Client: What is the starting design, and how does it sit on the target?

Consultant: The target is a DUF2249 domain-containing protein from Hyphomicrobiales: MTEAVTTERVLDVREIPPYQRHEIIPRLFDRLEPGQSMQIVVDHDPRPLRQFFASVHGEDCEWSYLEQGPDVWRVRLRRAA

The design is an 88-residue minibinder: GSSLSGLSVEELARRIMRLIEEIDDAEELIRAIEELLAGMDPEKIIEEMKELMRENRDDPELVEDIHMAVMFIMMVLKRAARRKRASQ

Backbone model:
Amino acid sequence: MTEAVTTERVLDVREIPPYQRHEIIPRLFDRLEPGQSMQIVVDHDPRPLRQFFASVHGEDCEWSYLEQGPDVWRVRLRRAA
Amino acid sequence: GSSLSGLSVEELARRIMRLIEEIDDAEELIRAIEELLAGMDPEKIIEEMKELMRENRDDPELVEDIHMAVMFIMMVLKRAARRKRASQ
Repeated sequence: MTEAVTTERVLDVREIPPYQRHEIIPRLFDRLEPGQSMQIVVDHDPRPLRQFFASVHGEDCEWSYLEQGPDVWRVRLRRAA
Repeated sequence: GSSLSGLSVEELARRIMRLIEEIDDAEELIRAIEELLAGMDPEKIIEEMKELMRENRDDPELVEDIHMAVMFIMMVLKRAARRKRASQ
């Protein structure tokens, strides 16, 4: 198993003002090195953000649901390249 | 501009969010948004949407939707500029 990793940053965006969430997450993702990942925790399905990452990064961003509600949604974003 | 007087930026944001919800394929979604924005001044639209966010800061769901629409508009513009350079 060559999962490189180390401690993965977990960002709970429920604590971040709504207008900042969509700026912070892409900025943090862009700072990841290939192979690194981060998690986000939200109170609803962040499908629009998933669509955004798919549109911008395609296969360079791996999106994985780790929890799928109903109260807590957790997603891993991994930078593949 | 004058094209904005016939369609509010709030309604434009709602249309973009509906496209995001309805279209799963990323390339198809981008083209639908490009078509929706055709003939508009996207820099002015983005500025007006940001002002609408400030005017409605006590409605966080609306602010999130408008901000997501802004992010998609900006992404579409970058891709369109890239496509134009590649075809020249």

Its fourth helix lies across target P18, H22, P48, F52 and V56, while the end of its first helix and the following loop meet target R47 and Q51. All structures and binding effects here are computed, not measured.

Client: Is binding lost with the binder replacements E64→P and F72→A?

Consultant: Yes, predicted binding declines sharply, and no reliable pose emerges. E64 had a salt bridge with target R21, and F72 lay against target Q51 and F52. Proline may distort the fourth helix, while alanine removes a large hydrophobic surface.

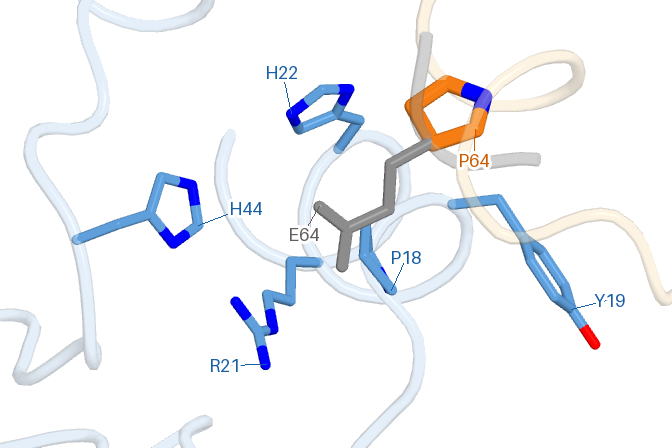
E64→P near target P18, R21 and H22, with the old side chain gray, the new one orange and target residues blue. In every panel, a dashed line is a polar contact in that particular model; the text follows the consensus of the predictions, so the two can differ.

Client: Is E21→Y with M75→L harmful or helpful to the complex?

Consultant: Helpful, as modelled, so this mutant becomes the incumbent, the best so far and the base for further replacements. Y21, in the first helix, keeps the backbone hydrogen bond to target R47 and adds packing against R47 and P48. L75 covers target S55 and V56 as methionine did. The added ring is a plausible cause, but neither replacement appears alone.

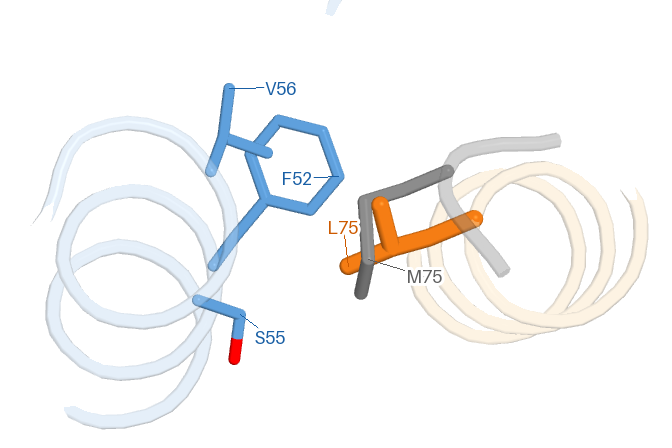
M75→L beside target F52, S55 and V56.

Client: What happens to affinity when A26→P and H67→S are introduced?

Consultant: Predicted affinity rises, and both carry forward. P26, early in the second helix where proline often fits, retains alanine's contacts with target A54 and S55. S67 preserves histidine's hydrogen bond to target H22 and adds contact with Y19. Binder V63 and E64 now reach target P18 and H44 respectively, perhaps because smaller serine lets the fourth helix settle closer.

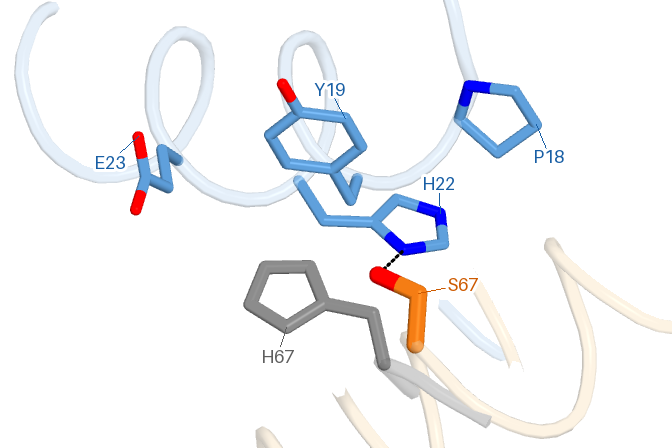
H67→S among target P18, Y19, H22 and E23.

Client: Can you tell me whether L29→Y, E64→H, M71→L and F72→M together improve or worsen binding?

Consultant: They worsen predicted binding greatly, leaving no dependable pose. Previously, L29 touched target Q51, E64 hydrogen-bonded to target H44, and M71 and F72 both met target F52. Reshaping that central pair could spoil the fit, though blame cannot be assigned.

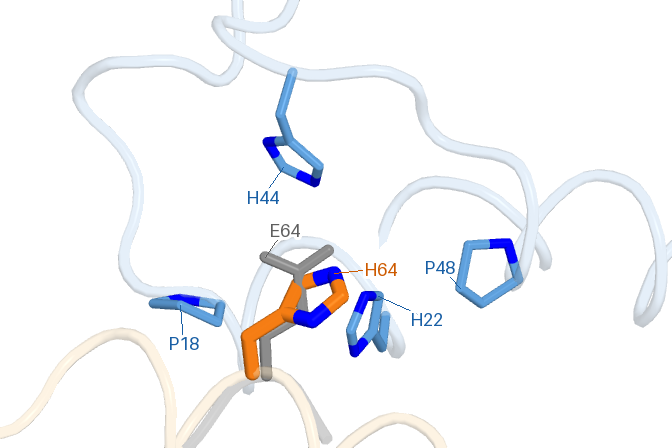
E64→H near target P18, H22, H44 and P48.

Client: Is binding lost with I23→V, V63→Q, E64→M and M68→S?

Consultant: No, the prediction shows a gain, making this the incumbent. V23 keeps the loop's backbone bond to target Q51. Q63 and M64 stay against target P18, although the bond to H44 goes. S68 retains target P48 but gives up H22 and L49, and S67 stops packing against H22. Binder M71 now reaches target P48, so shrinking residue 68 may make room for it.

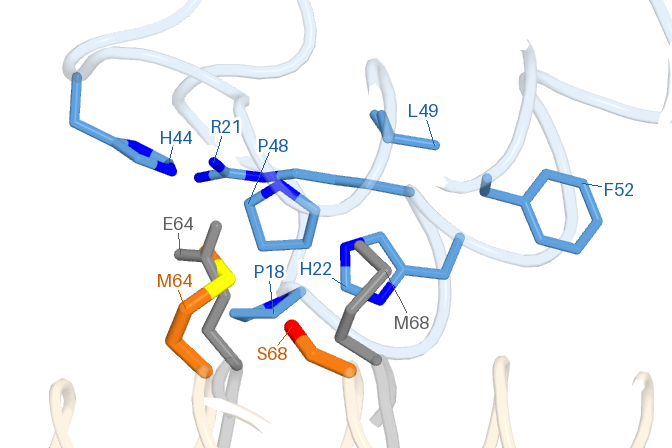
E64→M and M68→S facing target P18, H22, P48 and L49.

Client: Is combining Y21→L, S67→I, F72→M and R79→Q harmful or helpful?

Consultant: Very harmful in the prediction, with no credible pose. Isoleucine cannot supply serine's hydroxyl for target H22, and the rings against target R47 and F52 disappear. R79 only grazed target S55, so it probably matters less.

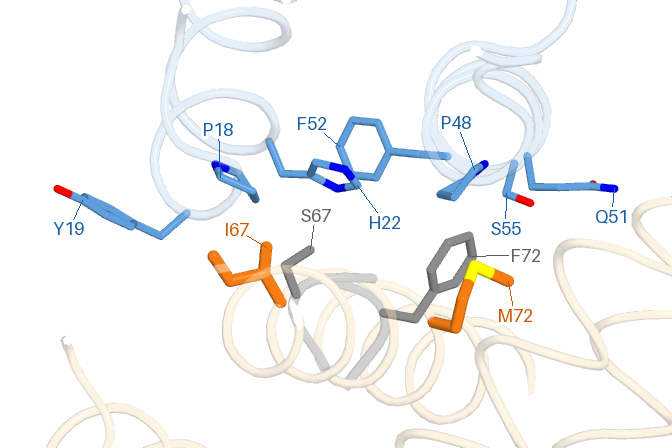
S67→I and F72→M near target Y19, H22, Q51 and F52.

Client: What happens to affinity with I30→Y, M64→F, S67→P and F72→L?

Consultant: Computed affinity falls steeply. Y30 adds a hydrogen bond to target Q51's backbone, but binder I20 loses Q51 and P67 loses the bond to target H22. F64 moves from target P18 to H44, and L72 leaves target Q51 and F52 for P48. The binder appears to shift, and its new contacts do not compensate.

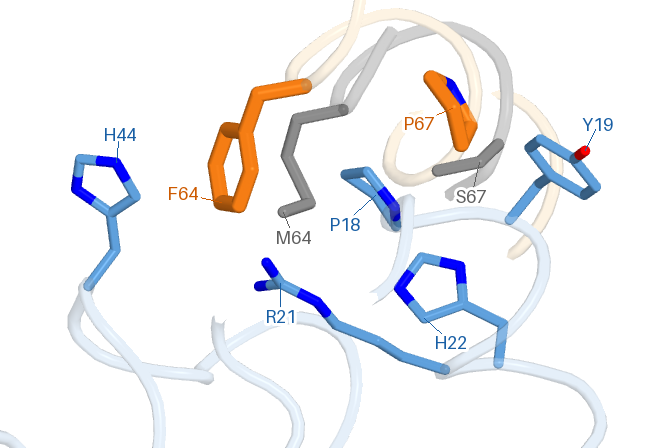
S67→P and M64→F around target P18, Y19, H22 and H44.

Client: Does M71→G with L75→N improve or worsen binding?

Consultant: It worsens predicted binding considerably. M71 spanned target H22, P48, L49 and F52, whereas glycine merely brushes F52. N75 trades packing on target F52 and V56 for a hydrogen bond to S55, and the bond to target H22 passes from S67 to S68. Polar contacts seem a poor substitute for covering this hydrophobic patch.

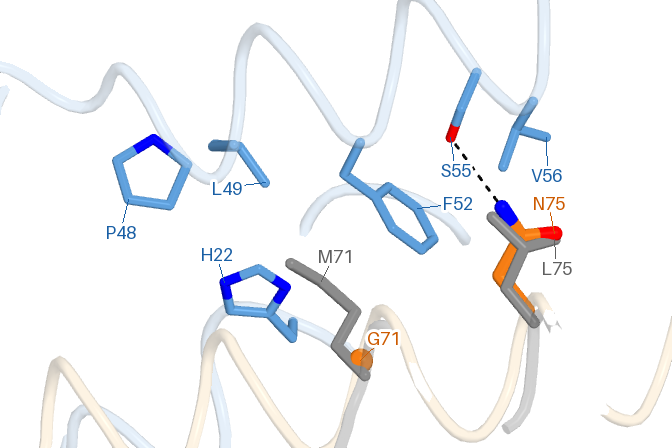
M71→G and L75→N over target L49, F52, S55 and V56.

Client: Is binding lost with I20→T and S67→T?

Consultant: Yes, modelled binding declines steeply. T20, in the first helix, keeps target Q51 but loses P48. T67 still meets target P18 and Y19, but its bond to H22 now involves backbone. Binder D24's salt bridge with target R47 and M71's contact with P48 also vanish, suggesting a loosened grip on that target helix.

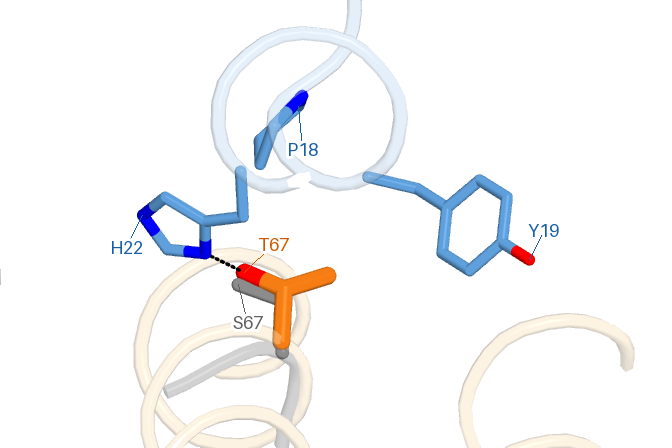
S67→T beside target P18, Y19 and H22.

Client: Is K50→L with S68→M harmful or helpful?

Consultant: Markedly harmful, as computed. K50, in the third helix, rested on target Y19, while leucine finds no lasting contact. M68 regains target H22 and L49, but M71 loses target P48. The methionines may compete for space, though the lost lysine could also explain the result.

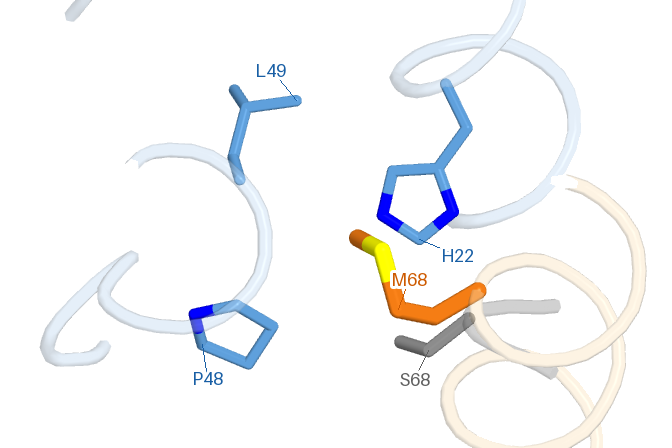
S68→M facing target H22, P48 and L49.

Client: What happens to affinity when P26→E and M71→F are introduced?

Consultant: Expected affinity plunges, and no convincing pose remains. Glutamate brings charge where proline met target A54 and S55. A rigid ring may also fit poorly where flexible methionine lay among target H22, P48, L49 and F52.

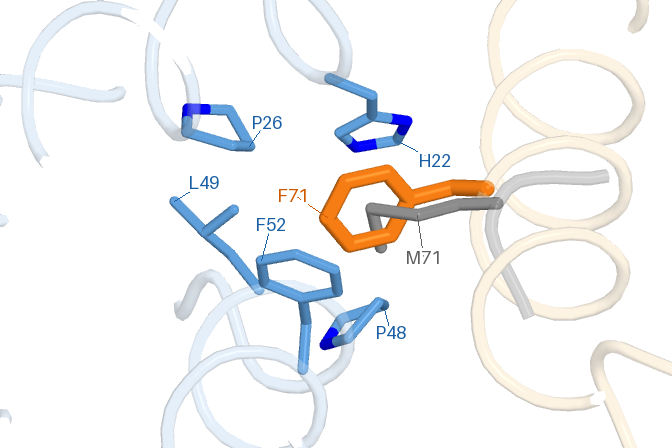
M71→F among target H22, P26, P48, L49 and F52.

Client: Can you tell me whether S67→D with F72→Y improves or worsens binding?

Consultant: It makes predicted binding far worse, with the pose unresolved. Aspartate puts charge where serine met target P18, Y19 and H22, and tyrosine adds a hydroxyl to the ring against target Q51 and F52. Either group could be costly to bury.

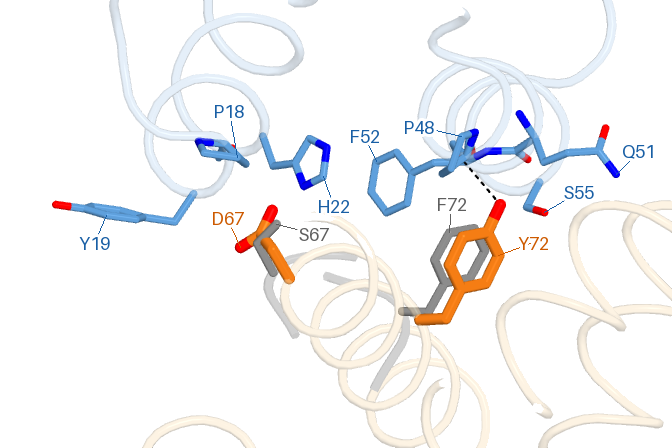
F72→Y and S67→D near target Y19, H22, Q51 and F52.

Client: Is binding lost with I20→Y and S67→M?

Consultant: Yes, predicted binding drops heavily, with no trustworthy pose. Both enlarge interface side chains, so crowding is plausible: residue 20 against target P48 and Q51, and residue 67 against target P18, Y19 and H22.

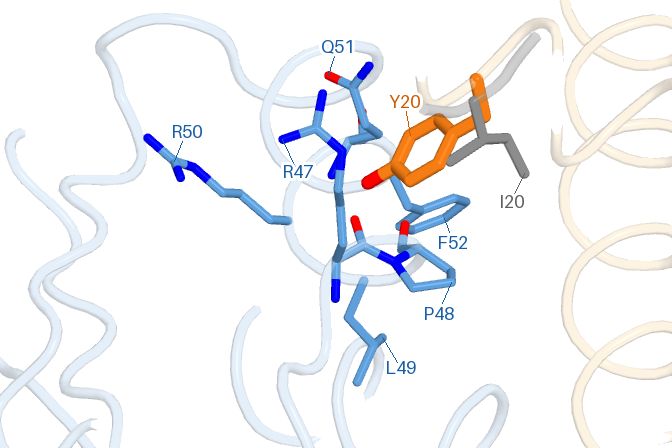
I20→Y laid onto the earlier design's pose, near target R47, P48 and Q51.

Client: Is combining D24→S, L29→Q, K50→R and M71→R harmful or helpful?

Consultant: Severely harmful in the model, which settles on no firm pose. Serine cannot form the salt bridge with target R47, and R71 brings charge to the hydrophobic patch around target L49 and F52. The replacements facing target Q51 and Y19 may contribute too.

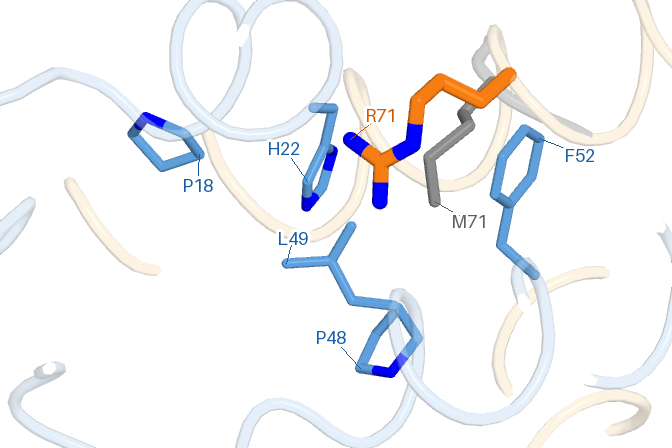
M71→R laid onto the earlier design's pose, near target H22, P48, L49 and F52.

Client: What happens to affinity with I20→F, L29→I, L75→T and R79→Q?

Consultant: Computed affinity falls a long way. F20 still packs against target P48 and Q51, but its backbone bond switches from Q51 to R47, and binder Y21 and V23 lose theirs. T75 keeps target V56 but loses F52. I29 still meets target Q51, and Q79 stays marginal. The bulky ring may displace the loop.

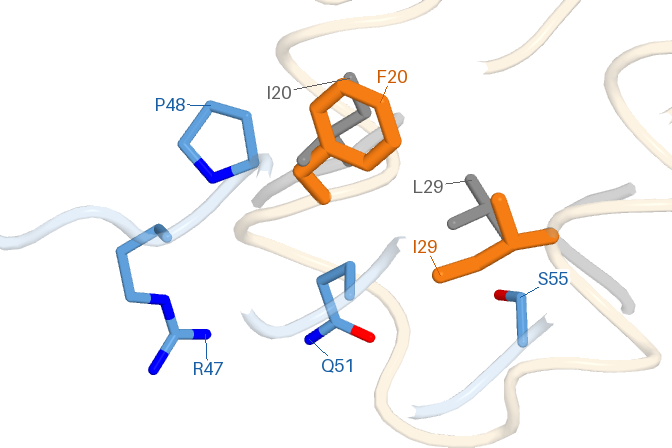
I20→F and L29→I beside target R47, P48, Q51 and S55.

Client: Does I20→V with I30→L improve or worsen binding?

Consultant: It worsens predicted binding. V20 retains packing on target P48 and Q51 but loses its backbone bond, and L30, in the second helix, only skims target S55. D24's salt bridge and M71's contact with target P48 also go. Shape seems to matter even among similar hydrophobic residues.

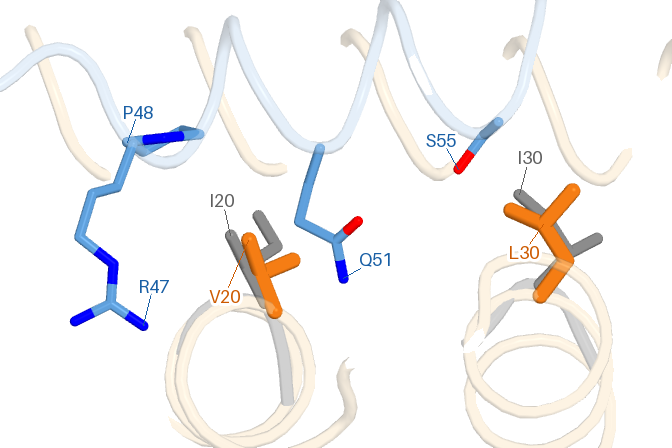
I20→V and I30→L near target P48, Q51 and S55.

Client: Which design is best overall?

Consultant: The incumbent carrying E21→Y, I23→V, A26→P, V63→Q, E64→M, H67→S, M68→S and M75→L. Its modelled interface is confident, and its predicted binding far exceeds the starting design's: GSSLSGLSVEELARRIMRLIYEVDDPEELIRAIEELLAGMDPEKIIEEMKELMRENRDDPELQMDISSAVMFIMLVLKRAARRKRASQ

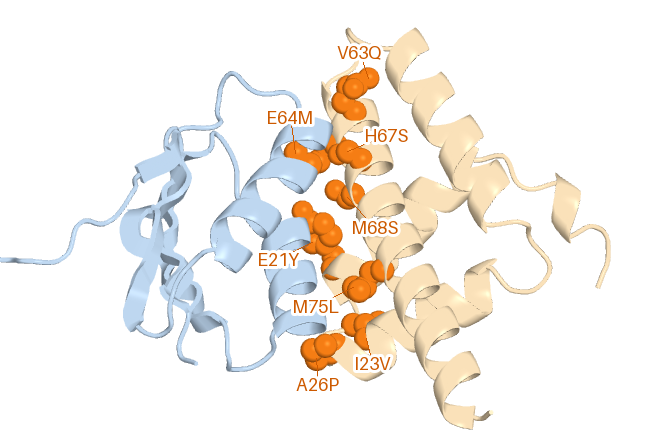
The final complex, target pale blue and binder pale orange, with side chains that differ from the start as orange spheres.

Client: What does this target want from a binder?

Consultant: The predictions favor a hydrophobic stripe of binder M71, F72 and L75 over target P48, L49, F52 and V56. Beside it they favor small residues, with S67 hydrogen-bonding to target H22 and S68 apparently leaving room for M71. Binder I20, Y21 and V23 hold target R47 and Q51 through packing and backbone bonds, while acidic D24 pairs with R47. Binder P26 and I30 cover target S55, and K50 rests on target Y19.

The predictions discourage resizing residue 20, enlarging 67 or 68, altering the ring at 72, and putting proline in the fourth helix or polar groups in the stripe. Every mutant combines replacements, so each single-position preference remains an inference.